# Nanobody substitutions at the interface with a bacterial ABM domain-containing protein

Target, a bacterial ABM domain-containing protein: MYGLIGKMIAAPGKRDDLIAILLEGIAGMPGCLSYIVAADPADADAIWITEVWDNAASHQASLSLPSVRAAIDRARPIIAGFGDSTVTTPVGGHGL

Starting nanobody, numbered sequentially along the chain: QVQLVESGGGLVQPGGSLRLSCAASGFDFSHLYVNWVRQPPGKGLEWVSGIKVELDLETYADSVEGRFTIIRDNDKKMVYLQMTSLKTEDTAVYYCARYDNKSSKRKFVHEGQGTQVTVSS

Modelled complex:
């Protein structure tokens, strides 16, 4: 399994809109085992994203999916930034 | 550890152009969000532009949109800031930086000494 933990920063007041766009864009991604979008309780503009994929190639292929590209295009004007991504090797989890 | 080191500053006239370079070393370049921030004389840090490398997603501050272009070179692990139509207000020390994920505050981390851009007649 291939894991990613990242932070996305929304434009001021746009976090809920950005979350909605992300949740619409992530349906039906081949090889995605889990994709969790969470609001940061300490930063009203920040979103945490926790991903689990069957392998790194499935994650890389997802970046070219039409649904993912469409979500990125809709999100672009309301994204203010990203934090560093952390690569993990998931070994299991409830619901996986 | 990711290290980001900027270079390429100089003295230019208003309306001129300049290209800044940011060398990334160490880590997985594809997972970076590389930013340009600047510190004008006597002021705090101001965000200028950023690129999420793997998405090829570029963002710009309103004050520089249409004048500055952020560019990546994955093979060289480089990010550039191509500046055009420079104004005296663009005079600052420029840094390439990333967000600090370990802080609950949106705080930039930069490790270089910065590169001076001076726009003056």

All structures and binding effects described here are computed, and would have to be checked by experiment.

## The CDR1 and CDR3 loops

The first variant carries H31M, replacing a binder histidine that hydrogen-bonds to target Tyr2. It ranks about level with the starting design, which remains the template. Met31 gives up the bond and rests against target Val87, so a nonpolar contact may compensate for the polar one.

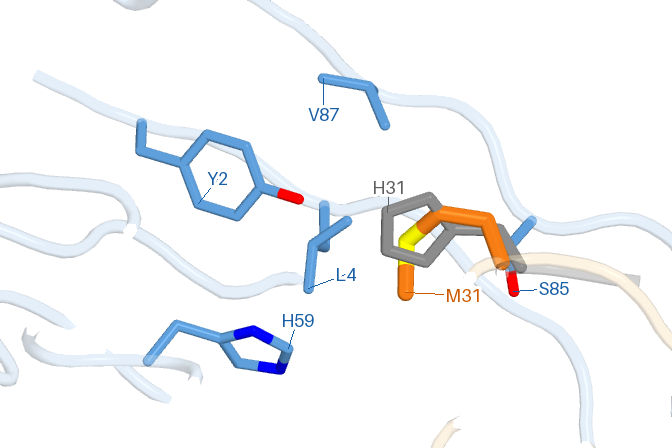
H31M near target Tyr2, Leu4, His59, Ser85 and Val87, with the old side chain gray, the new one orange and target residues blue. Only one of the repeated predictions is pictured each time, with dashes for its possible hydrogen bonds; the description keeps to bonds found in a majority of the models.

K105P alters a CDR3 lysine that has no lasting contact with the target. Predicted binding is essentially unchanged, and the substitution is not kept. Proline does not engage the target either, and the loop appears to tolerate its restricted backbone.

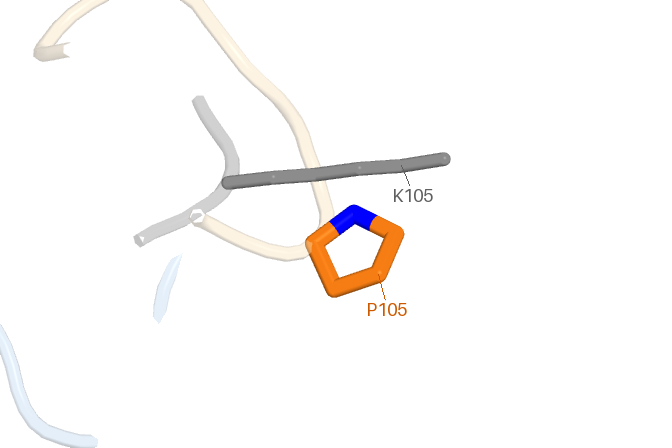
K105P, with no target residue near enough to be drawn.

## The target strand around Phe82

Y33K+L55K replaces two binder residues that lie against target Phe82; Tyr33 also covers target Gly81 and hydrogen-bonds to the Ala80 backbone. The variant ranks far worse than the template. It cannot be placed reliably on the target, so its contacts are unknown, but two charged lysines probably suit this nonpolar patch poorly.

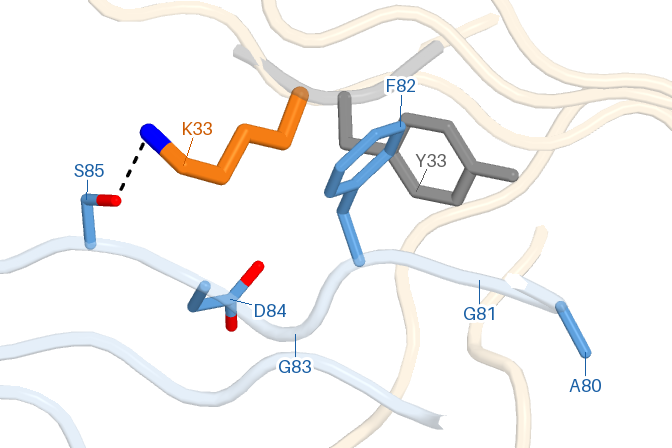
Y33K with target Ala80, Gly81, Phe82, Gly83, Asp84 and Ser85.

Y33F+E54T removes the Tyr33 hydroxyl and shortens binder Glu54, which touches target Leu63. The ranking hardly moves, and the template stands. Phe33 loses the bond to target Ala80 but still covers Gly81 and Phe82, while Thr54 still reaches Leu63. This suggests that the ring at position 33 matters more than its hydroxyl.

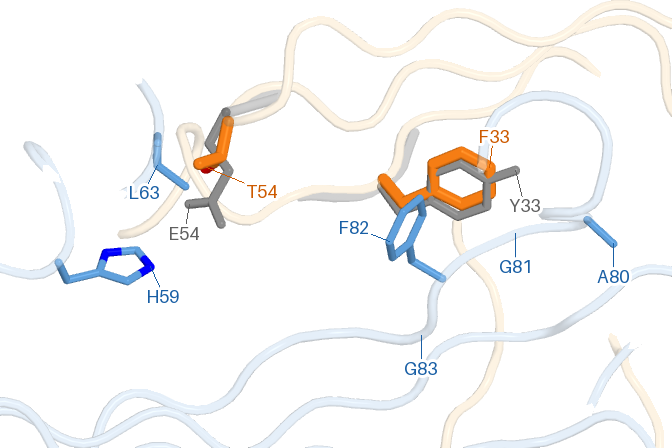
Y33F+E54T with target His59, Leu63 and Ala80 to Gly83.

Y33F+K52I pairs the same phenylalanine with a change at binder Lys52, which lies along target Phe82 and hydrogen-bonds to Ser85. This combination is predicted to impair binding. Ile52 retains only the Phe82 contact, and Phe33 shifts to the target stretch from Phe82 to Ser85. New contacts elsewhere, including a salt bridge from binder Glu58 to target Arg76, do not make up the difference. Since Y33F is tolerated alongside E54T, loss of the lysine's bond is the likelier cause.

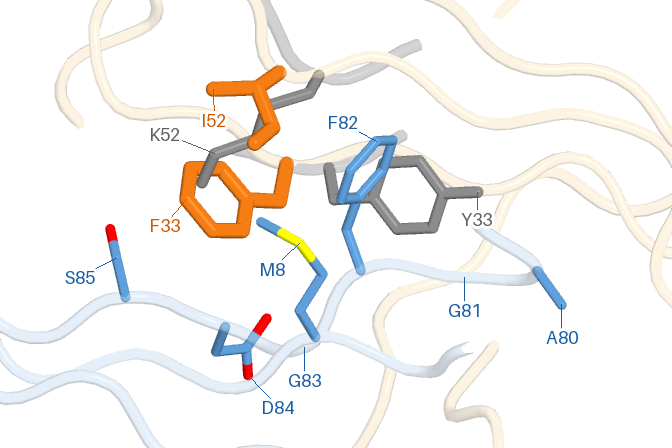
Y33F+K52I with target Met8 and Ala80 to Ser85.

In Y99F+N101D, the outgoing tyrosine contacts target Ile9, Phe82 and Gly83, while the asparagine touches Gly83 and Asp84 and bonds to the latter's backbone. The variant ranks better and becomes the template. Phe99 sits against target Ile9 and Gly81, and Asp101 meets Gly83 and Lys7, making a backbone hydrogen bond with the lysine. Binder His31 also gains target Ser85, while binder Leu57 leaves Phe82. A carboxylate near Lys7 is plausibly favorable, although the two substitutions are not separated here.

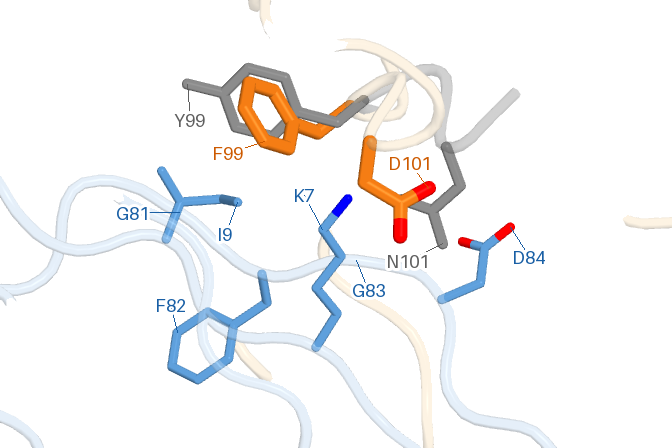
Y99F+N101D, with the old binder laid onto the new pose, near target Lys7, Ile9 and Gly81 to Asp84.

Y33D exchanges the ring over target Gly81 and Phe82 for a short acid. It is predicted to impair binding severely, and no dependable pose emerges. As a single substitution, it shows how sensitive position 33 is. Glycine leaves the target strand open to a flat ring, whereas aspartate would cover little of it and be costly to bury.

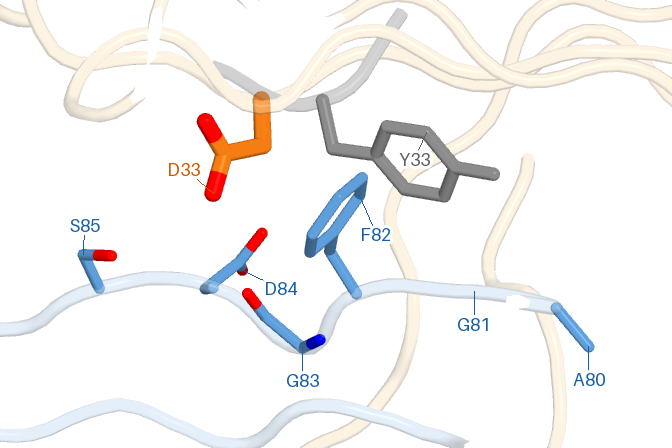
Y33D with target residues Ala80 to Ser85.

## CDR2 and its neighbors

E58D shortens a binder residue that makes a backbone hydrogen bond with target Arg76. The variant ranks about the same and is not carried forward. Asp58 keeps that bond and adds a salt bridge to the arginine, which may be worth little if water competes for both charges.

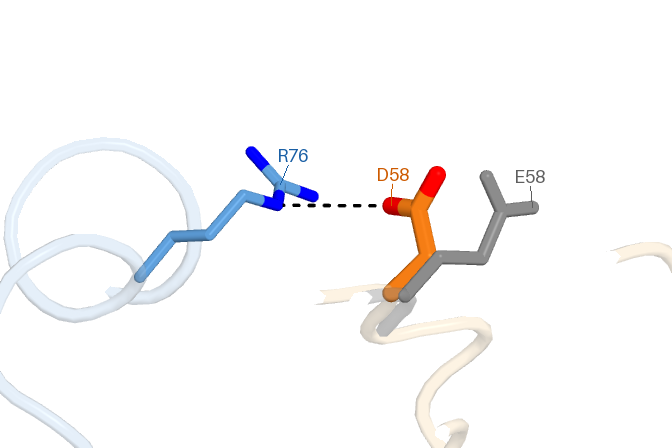
E58D with target Arg76.

L55D+D56Y changes binder Leu55, which nestles against target Ile72 and Phe82 and has a backbone bond with Arg69, and binder Asp56, which only grazes Arg69 and Arg76. The pair ranks worse. Asp55 preserves the backbone bond but loses the nonpolar contacts, and Tyr56 remains marginal. Loss of the leucine's packing is a likely explanation, and a new salt bridge from binder Glu58 to target Arg76 does not offset it.

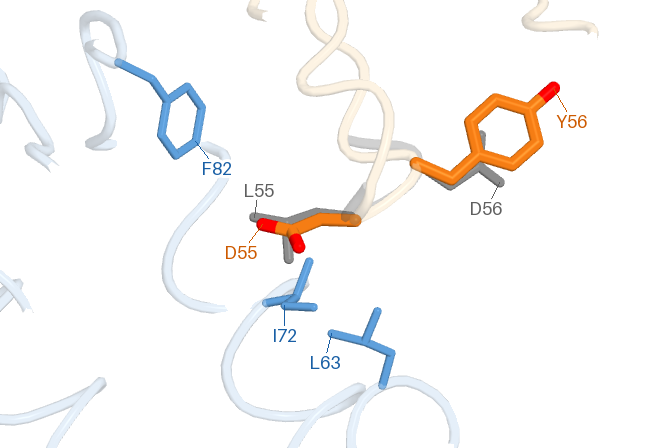
L55D+D56Y with target Leu63, Ile72 and Phe82.

K52H+R98D replaces the lysine that meets target Phe82 and Ser85, along with an arginine salt-bridged to target Asp84. Together they are predicted to impair binding. His52 touches Phe82 without bonding to Ser85, and Asp98 has no persistent partner on the target. Either lost polar interaction could be responsible.

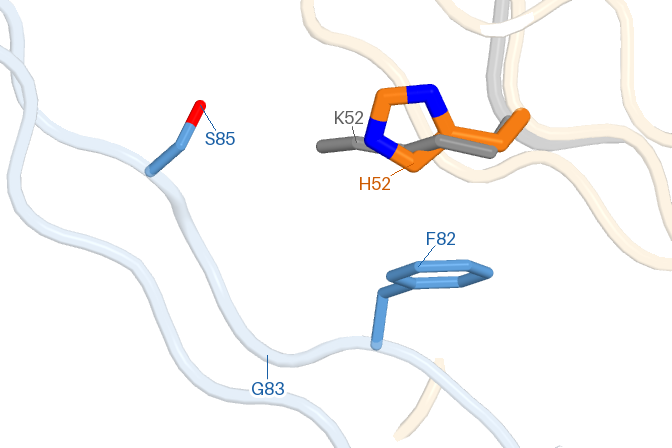
K52H with target Phe82, Gly83 and Ser85.

H31T+K52S again changes Lys52, now with binder His31, which bonds to target Tyr2 and contacts Leu4 and Ser85. The variant ranks far worse, and its position on the target is uncertain. Both new side chains can form hydrogen bonds, but they may be too short to reach the former partners.

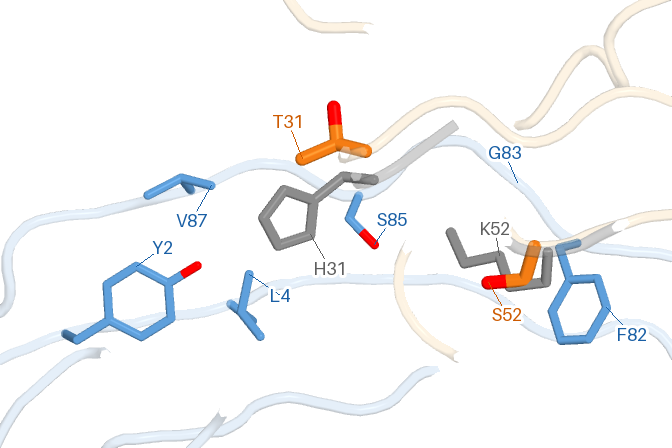
H31T+K52S with target Tyr2, Leu4, Phe82, Gly83, Ser85 and Val87.

T59Q lengthens a binder threonine that just brushes target Arg76. It is predicted to improve binding and enters the template. Gln59 hydrogen-bonds to the backbone of target Ile79, probably because its longer side chain spans a gap that threonine cannot. Changes elsewhere may also matter: binder Lys102 gains a salt bridge to target Asp84, and binder Asp101 loses its backbone bond with Lys7.

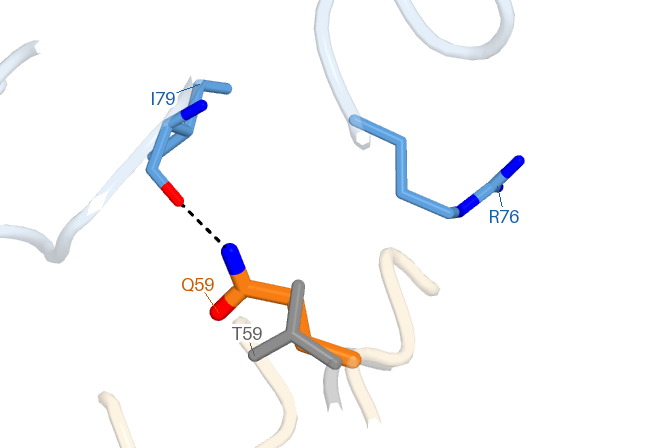
T59Q with target Arg76 and Ile79.

## The target surface around Gly81 and Ile9

F99Y returns a hydroxyl to the binder ring that now rests on target Gly81. Predicted binding stays much the same, so the template keeps phenylalanine. Tyr99 touches target Phe82 as well as Gly81, with no evident benefit.

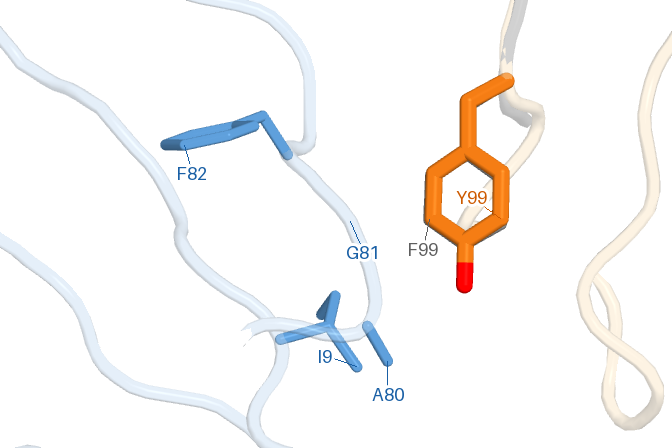
F99Y with target Ile9, Ala80, Gly81 and Phe82.

Y33N+L55D puts small polar residues in place of the ring on target Gly81 and Phe82 and the leucine on Ile72 and Phe82. It ranks far worse and yields no trustworthy pose. The result is consistent with a need for nonpolar cover around target Phe82, although the share due to each substitution is unknown.

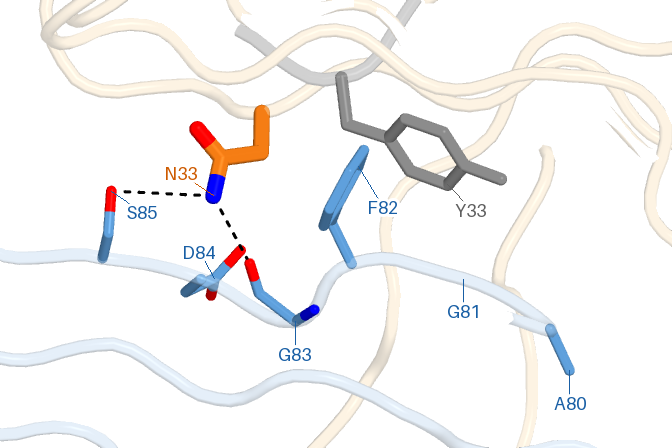
Y33N with target residues Ala80 to Ser85.

D28L+Y33H changes binder Asp28, at the fringe of target Val87, and again the tyrosine over Gly81 and Phe82. The substitutions are predicted to impair binding. Leu28 settles against Val87, His33 keeps the ring contacts and bonds to the Phe82 backbone, and binder Gln59 gains a bond to the backbone of target Arg76. These contacts do not explain the decline, though a smaller, more polar ring may suit the patch less well.

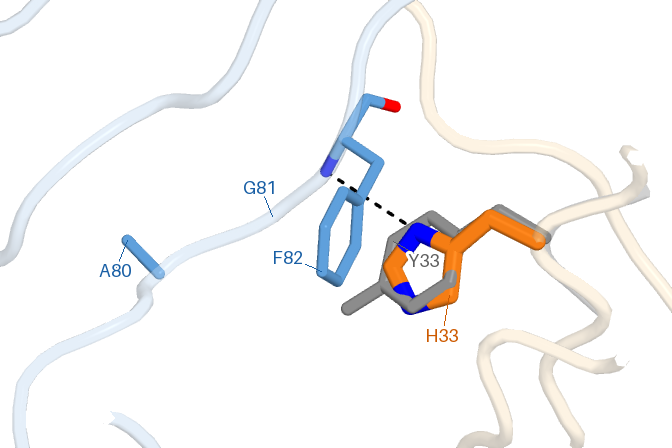
Y33H with target Ala80, Gly81 and Phe82.

F99Y+K105P combines changes to binder Phe99, on target Gly81, and binder Lys105, which has no stable target contact. This variant ranks better and is adopted as the template. Tyr99 contacts target Ile9 and Gly81, binder Asp101 gains Gly83, and Pro105 still does not engage the target. F99Y alone is neutral on the same template, so the proline appears to contribute, perhaps by stiffening CDR3. Because K105P is neutral in the starting design, any such effect seems to depend on the surrounding sequence.

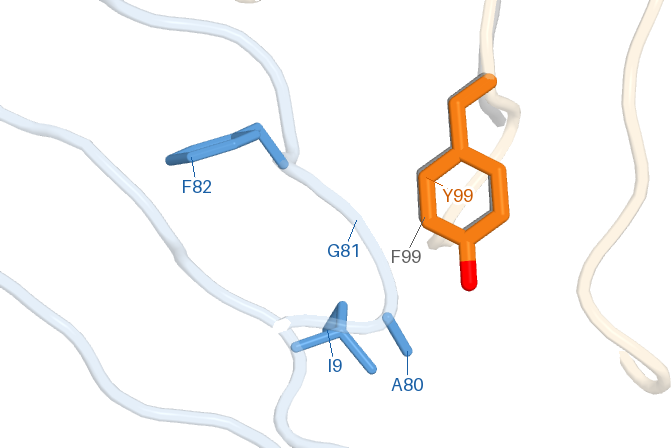
F99Y beside target Ile9 and Ala80 to Phe82.

E54R+Y99W reverses the charge of binder Glu54, now hydrogen-bonded to target His59, and enlarges the ring on Ile9 and Gly81. The result ranks worse. Arg54 touches target Leu4 and His59 without the bond, and Trp99 extends onto Ala80 and Phe82. Binder His31 trades its bond to target Tyr2 for one to Ser85 and picks up Val87. The bulkier residues may disturb polar contacts that are worth more than the added packing.

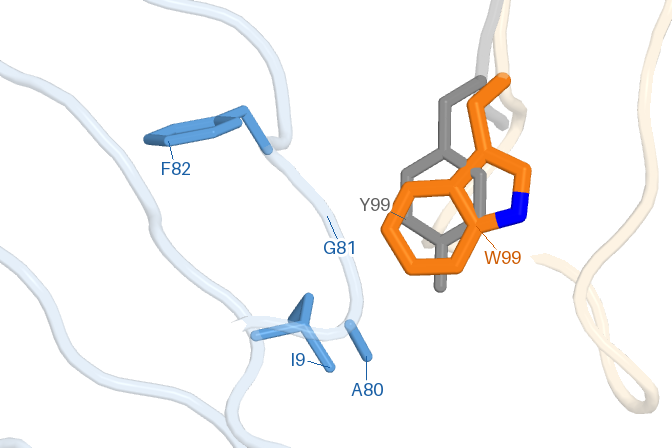
Y99W with target Ile9, Ala80, Gly81 and Phe82.

D101T removes a binder carboxylate that forms a salt bridge with target Lys7 and lies beside Ile9 and Gly83. The ranking is about equal, and the template is retained. Thr101 touches the same residues and makes a backbone bond with Lys7. Binder Arg98 regains its salt bridge to target Asp84, while binder Glu54 leaves His59 and Tyr99 leaves Ile9, so gains and losses may cancel.

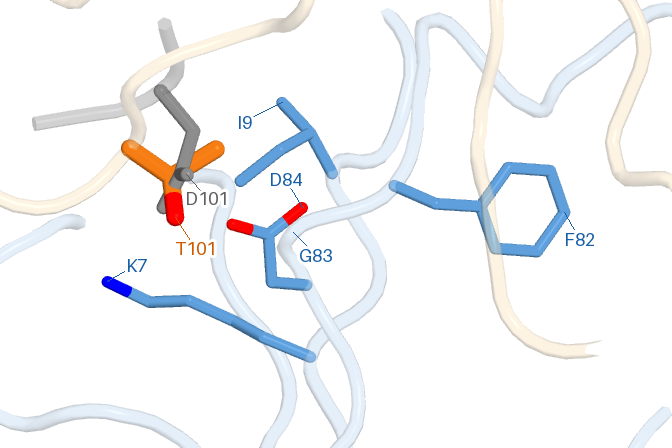
D101T with target Lys7, Ile9, Phe82, Gly83 and Asp84.

## The interface as a whole

The best design carries T59Q+N101D+K105P, with position 99 back at its original tyrosine. It ranks far better than the starting nanobody, and its interface is predicted with confidence.

Final sequence: QVQLVESGGGLVQPGGSLRLSCAASGFDFSHLYVNWVRQPPGKGLEWVSGIKVELDLEQYADSVEGRFTIIRDNDKKMVYLQMTSLKTEDTAVYYCARYDDKSSPRKFVHEGQGTQVTVSS

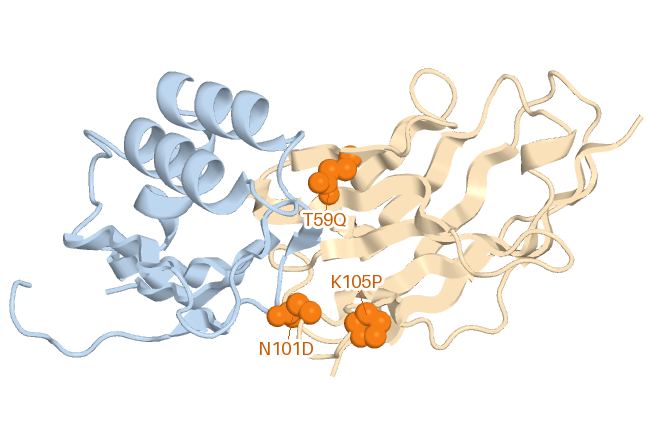
The whole final complex, with the target pale blue, the binder pale orange and side chains that differ from the start shown as orange spheres.

The predictions favor a binder that covers target Gly81 and Phe82 with nonpolar surface. This means tyrosine or phenylalanine at binder position 33, leucine at 55 reaching to target Ile72, and tyrosine or phenylalanine at 99 near target Ile9. Lysine suits position 52, where its chain lies along target Phe82 and its tip bonds to Ser85.

Around this center, the favored polar residues are glutamine at 59, long enough to reach the backbone of target Ile79, and aspartate or threonine at 101 beside target Lys7. Binder Lys102 pairs with target Asp84, and binder Arg106 with Asp43 and Asp45, although neither position is varied. Proline at 105 is favored in the final sequence context despite having no steady contact.

The predictions argue most clearly against aspartate at 33. Other charged or small polar residues at 33, charges at 55, replacements of Lys52 and the bulky E54R+Y99W pair also fare poorly, though only combinations are tested. An added salt bridge or broader contact does not by itself improve predicted binding.